Designing a nanobody against HlyU

The target is the transcriptional activator HlyU from Phreatobacter stygius, or possibly one domain of it: MSFLKSLFGRRAASEEAKAPDPAHALEYKGFVIRATPFKNEGQFQTAGSIEKEIDGVRQEHKFLRADRHASFEDAVTFSLSKGRQIIDEQGDRVFR

The starting nanobody is: EVQLVESGGGLVQAGGSLRLSCVASGITKPMILMAWYRQPPGNERDWVATIFEDVANYADSVKGRFTVSRDNAKNTLYLQMNSLEPEDTATYYCWDYQNGIWGQGTLVTVSS

Backbone model:
């Protein structure tokens, strides 16, 4: 009994953690912003990444902020807003 | 009462064009992040496009053929659909992240 439950539980959990929602990504000025807020103490914390391919090499900058939101939808929106702000302020320097 | 109303659907031949509208009323928060989804007959709802302020992103299956835009003065989101294919047949829904609401949908049927 536990052997089969262990196998199915482990696979199911791995598969469920797999795909970000493509609606929460944004192409902006040659970058890709991905909103990835996460649940923290009953709220959703601002978080995401900024990506760009430079000279054939994929660059990535992850960001996290202290602010939290009651709704996941607002956290997604604010994470995209923060990503756009970082790009506008730093451009390619965000990867240094 | 917050309400989103989609319109502009209909029957169109392959290769044709349609423009969908999504008009919002009674909103309590500014609309910042909005999306179009579609539900083909007998299938799950699929993401089509997202617009964040003036920046848009598209599903690969519609990129180059569909354009999302908005008119904030009219609280309206648009979807311009060109070069329509039978696979685009679906009920199209708009979604507003800030107000947390779906529209009722507008049916697009593309015949060959």

The site has two parts. A helix presents E73, D74, V76, T77, L80, S81 and R84, with S71 in the loop before it. Alongside, loop residues P22 to H24 lead into a strand running from A25 to Y28. The nanobody meets this surface with all three CDR loops and some framework. Numbering is sequential along each chain and follows no antibody scheme.

Every structure and binding verdict here comes from computation, not from experiment. Each design is made from, and compared with, the best so far, called the reference.

Design 1. The mutation is N57→T in CDR2, where the asparagine hydrogen-bonds to the backbone of target A25 and rests against E27. The design is predicted to bind more tightly and becomes the reference. T57 still rests on E27 but now bonds to that residue's backbone, while binder F52 gains contact with target R84. A shorter polar side chain probably fits better beside the strand.

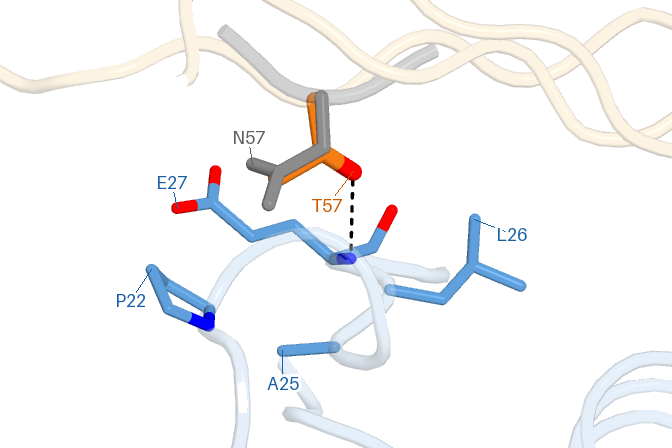
N57→T near target A25, L26 and E27, with the old side chain gray, the new one orange and target residues blue. In every panel, a dashed line is a polar contact in that particular model; the text goes by what most predictions agree on, which may be fewer bonds.

Design 2. T57→P is paired with Y97→L in CDR3. T57 bonds to the target's E27 backbone, and Y97 hydrogen-bonds to H24 while lying against H24 and E73. The pair is predicted to bind far more weakly. P57 touches L26 and E27, and L97 touches E73 and V76, but neither keeps its hydrogen bond. Binder T50 also loses a bond to the backbone of target A23. New contacts elsewhere apparently fail to compensate, though the blame cannot be divided between the mutations.

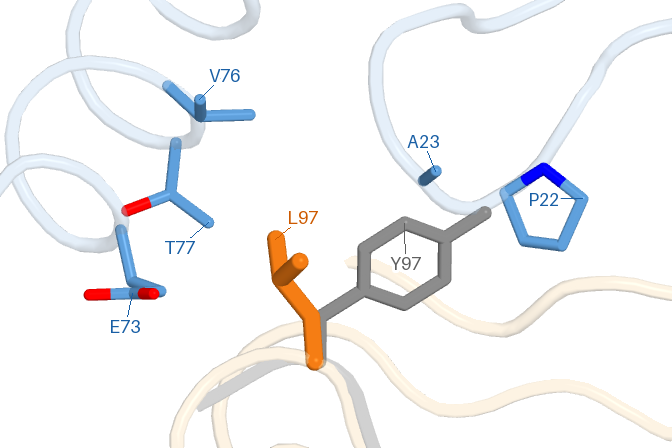
Y97→L near target A23, E73 and V76, with the old binder laid onto the new pose.

Design 3. K29→L changes a CDR1 lysine that forms a salt bridge with target D74 in the starting design but only grazes it in the reference. Much weaker binding is predicted. L29 finds no stable partner, and binder Q98 stops packing against target T77. Charges attract without close contact, so the lysine may matter through its pull on the acidic end of the helix.

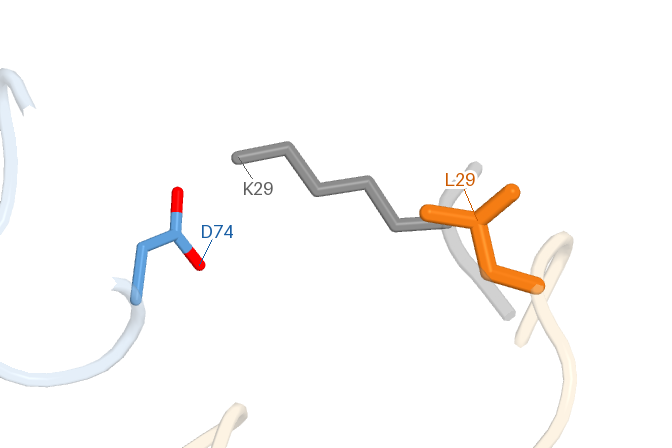
K29→L beside target D74.

Design 4. V55→W enlarges a CDR2 residue that sits on target L26 and Y28, and W95→Y alters a CDR3 residue lying against E73. This design is predicted to bind more weakly. Y95 adds a hydrogen bond to E73, but W55 touches only Y28, and binder D54 loses its salt bridge to target R84. The bulky tryptophan may disturb CDR2, although neither mutation is tested alone.

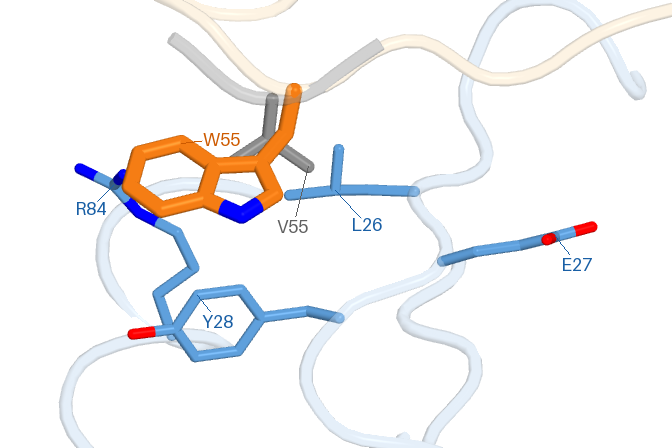
V55→W near target L26, Y28 and R84.

Design 5. Y97→T replaces the ring that contacts target H24 and E73 with a small polar side chain. Predicted binding is about unchanged, and the reference stays. T97 touches only E73. The neighbors readjust: binder Q98 gains a hydrogen bond to target D74, while T50 loses its bond to A23 and W95 leaves E73. Gains and losses seem to balance, so the bond to H24 is not indispensable.

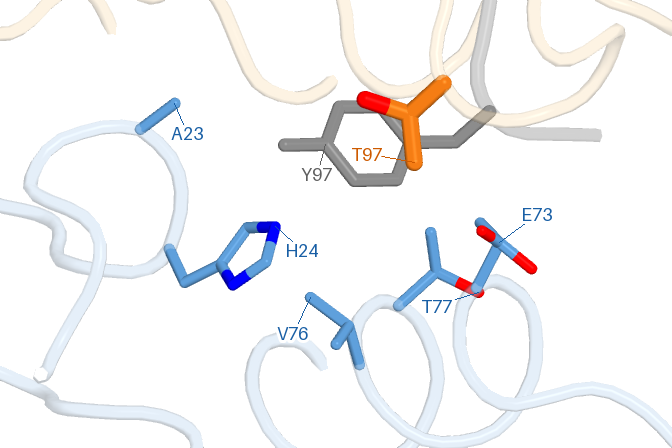
Y97→T near target H24 and E73.

Design 6. E53→W acts on a CDR2 glutamate that forms a salt bridge with target R84. The variant is predicted to bind far more weakly, and it cannot be placed on the target with confidence. Lost charge pairing and added bulk are both plausible causes.

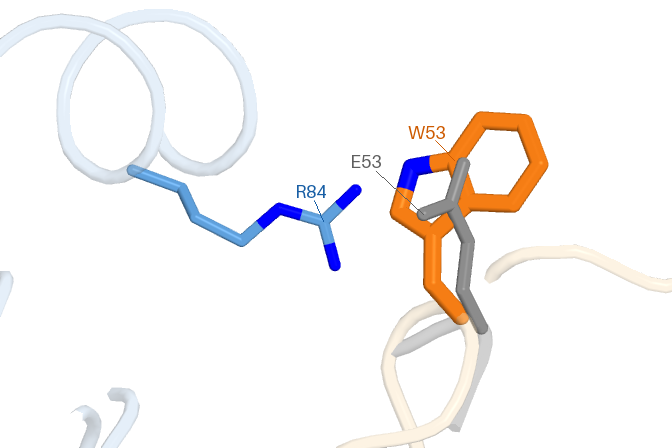
E53→W beside target R84, with the variant laid onto the earlier design's pose.

Design 7. Next comes F52→Q, also in CDR2. The phenylalanine spans strand and helix, touching target L26, L80, S81 and R84. Again the prediction is much weaker binding, with no reliable docked arrangement. The ring probably anchors the interface between the two leucines, a surface that a polar, flexible glutamine would cover poorly.

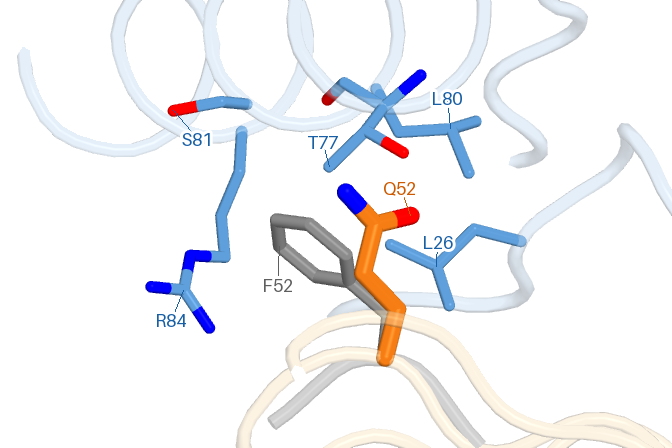
F52→Q near target L26, L80, S81 and R84, with the variant laid onto the earlier design's pose.

Design 8. F52→A trims that same ring to a methyl group, and Y97→F removes the hydroxyl from the tyrosine at target H24 and E73. Together they are predicted to bind far more weakly. A52 keeps L26 and makes a backbone hydrogen bond to R84, but no longer reaches L80 or S81. F97 lies against H24, E73 and V76 without a hydrogen bond. The result fits a need for a large hydrophobic residue at 52, but either mutation could be responsible.

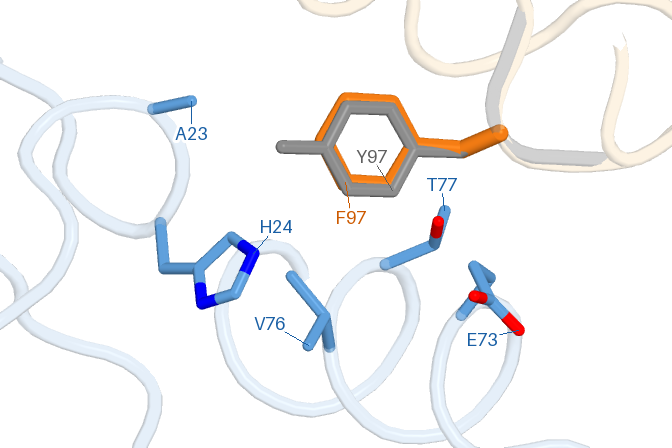
Y97→F near target H24, E73 and V76.

Design 9. I32→G removes a CDR1 side chain resting on target T77, while T57→L replaces the threonine bonded to the E27 backbone. Predicted binding is far weaker, and the complex has no dependable pose. Glycine offers no packing surface and may loosen the loop, and leucine has no hydroxyl to offer the strand. Their separate effects are unknown.

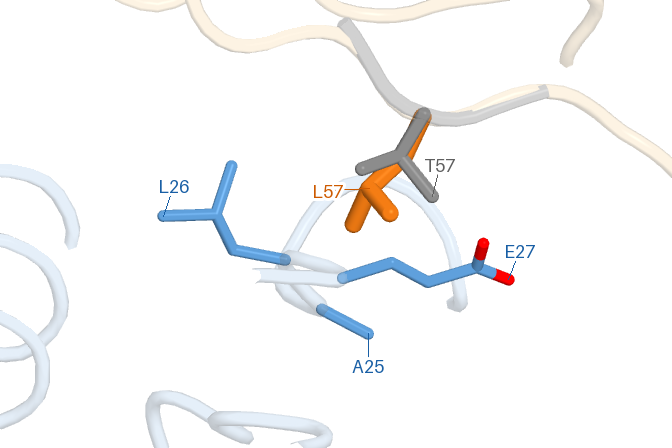
T57→L near target A25, L26 and E27, with the variant laid onto the earlier design's pose.

Design 10. I32→P and W95→F change the residues that lie on target T77 and E73, respectively. The combination is predicted to bind much more weakly. F95 still meets E73, but P32 hardly reaches T77. Binder F52 also loses target L80, and Q98 loses its packing on T77. Both designs that replace I32 fare poorly, which suggests that it helps seat the helix, but each carries a second mutation.

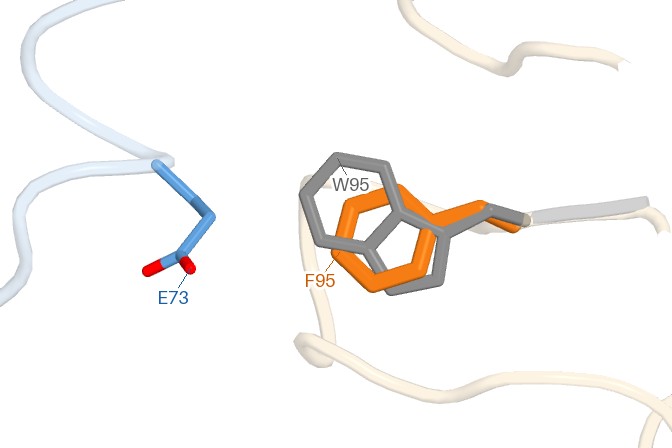
W95→F beside target E73.

Design 11. Y97→R puts a long, positive side chain in place of the tyrosine at target H24 and E73. The model predicts weaker binding. R97 keeps a hydrogen bond to H24, but touches F72 instead of E73, and the whole pose shifts. Binder L33, T50 and W95 lose contacts with target T77, A23 and E73, respectively. Keeping the H24 bond is apparently not enough when the surrounding fit changes.

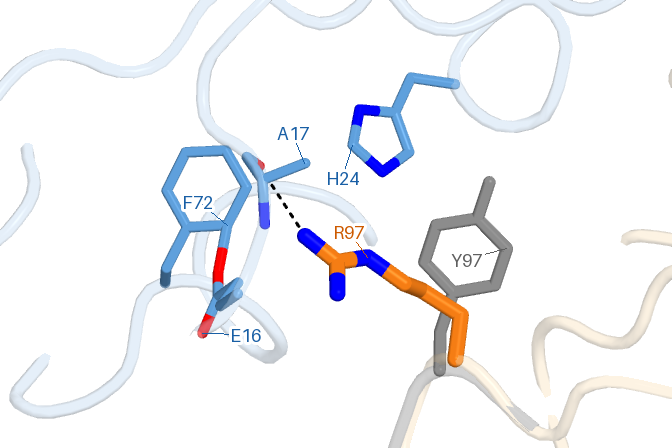
Y97→R near target H24 and F72, with the old binder laid onto the new pose.

Design 12. G100→R adds a side chain at a CDR3 position that has no lasting contact with the target. This design is predicted to bind more tightly and is the new reference. R100 reaches target S71 and E73, although binder D54 loses its salt bridge to R84. The arginine likely helps by covering more surface and bringing positive charge to the acidic end of the helix.

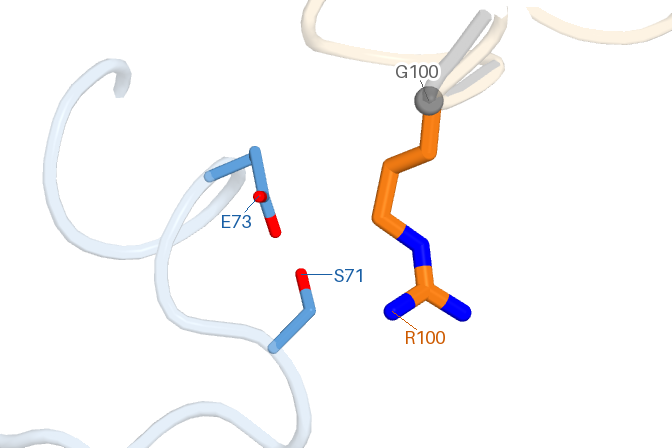
G100→R near target S71 and E73.

Design 13. T57→S and Q98→N each shorten a polar side chain by one carbon. T57 both bonds to and packs against target E27, and CDR3 residue Q98 does the same with T77. Tighter binding is predicted, so both mutations are carried forward. S57 and N98 keep the hydrogen bonds and give up the packing. Binder L33 gains target V76, and D54 regains its salt bridge to R84, though F52 loses contact with that arginine. Smaller side chains may let the surfaces settle together, but neither mutation can be credited alone.

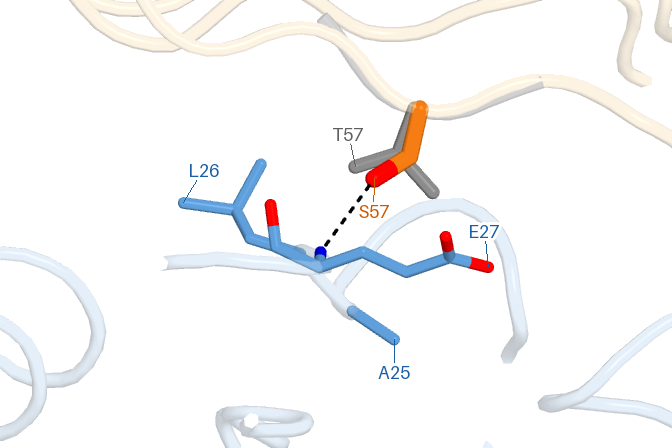
T57→S near target A25, L26 and E27, with the old binder laid onto the new pose.

Design 14. K29→R exchanges one positive residue for another where the lysine only brushes target D74. The variant is predicted to bind about as tightly as the reference, which is retained. R29 forms a salt bridge with D74, to no clear benefit. Together with design 3, this suggests that having the charge matters more than making the contact.

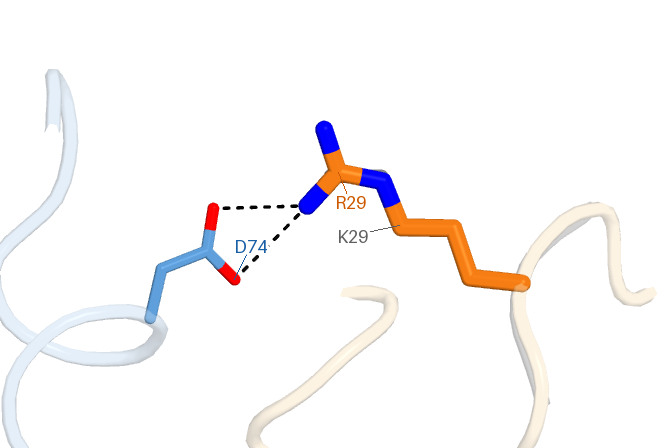
K29→R beside target D74.

Design 15. Y97→L now appears alone, replacing the tyrosine that touches target H24 and E73. It is predicted to bind more weakly. L97 leaves H24 and lies against E73 and V76, while binder L33 loses all its contacts with V76, T77 and L80. The leucine may lean toward the helix at its neighbor's expense.

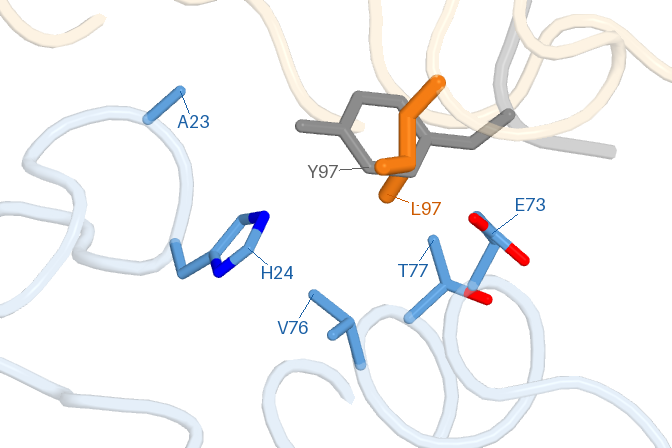
Y97→L near target H24, E73 and V76.

Design 16. Y97→F, also alone this time, keeps the ring at target H24 and E73 but removes its hydroxyl. The loss in predicted binding is large. F97 spreads over H24, F72, E73, V76 and T77 with no hydrogen bond, while binder L33 loses V76, T50 loses its bond to A23, and W95 loses E73. Like leucine, a purely hydrophobic ring may be drawn toward V76 and unsettle its neighbors. Since threonine is tolerated despite similar losses, the contacts do not fully explain so large a drop.

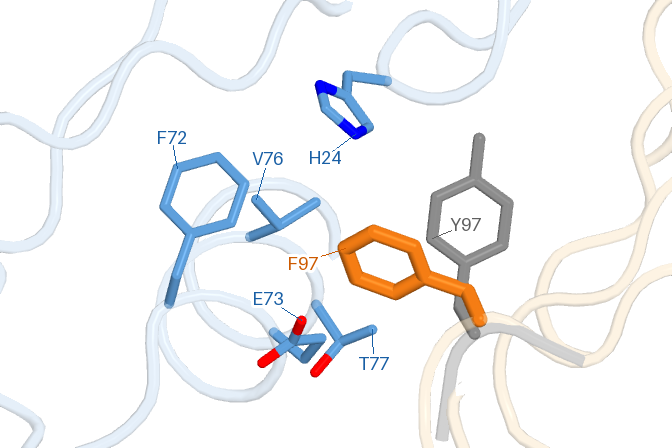
Y97→F near target H24, F72, E73, V76 and T77, with the old binder laid onto the new pose.

The best overall is design 13, which differs from the start by N57→S, Q98→N and G100→R. It is predicted to bind far more tightly than the starting nanobody, and its interface is modelled with confidence. Its sequence is: EVQLVESGGGLVQAGGSLRLSCVASGITKPMILMAWYRQPPGNERDWVATIFEDVASYADSVKGRFTVSRDNAKNTLYLQMNSLEPEDTATYYCWDYNNRIWGQGTLVTVSS

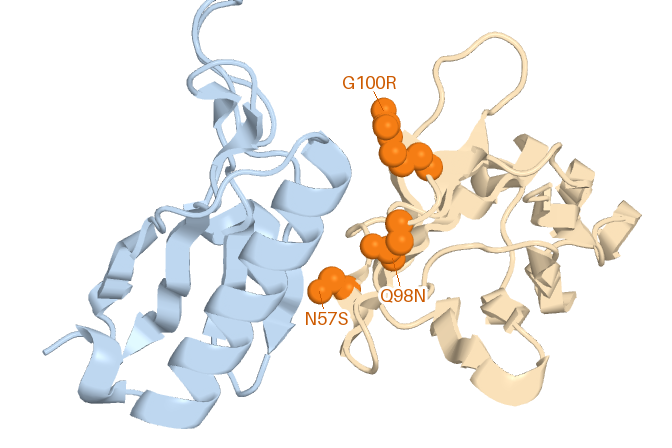
The final complex, with the target pale blue, the binder pale orange and side chains that differ from the start shown as orange spheres.

For this target, the predictions favor a hydrophobic center with charged edges. Binder F52 covers target L26 and L80, supported by I32 and L33 on the helix, V55 on the strand and framework W47 on P22 and A23. At one edge, acidic E53 and D54 pair with target R84. At the other, the predictions favor lysine or arginine at 29, near target D74, and arginine at 100, which forms a salt bridge with E73 beside W95 in the final model.

Short hydrogen-bonding side chains suit the remaining spots: serine or threonine at 57 for the target's E27 backbone, and asparagine at 98, tested only with S57, for T77. Position 97 favors tyrosine and tolerates threonine.

The predictions argue against leucine, phenylalanine or arginine at 97, leucine at 29, tryptophan at 53 and loss of the ring at 52. On the less direct evidence of paired mutations, they also discourage glycine or proline at 32, tryptophan at 55, proline or leucine at 57, and a smaller ring at 95. An added contact is worth judging by what its neighbors lose.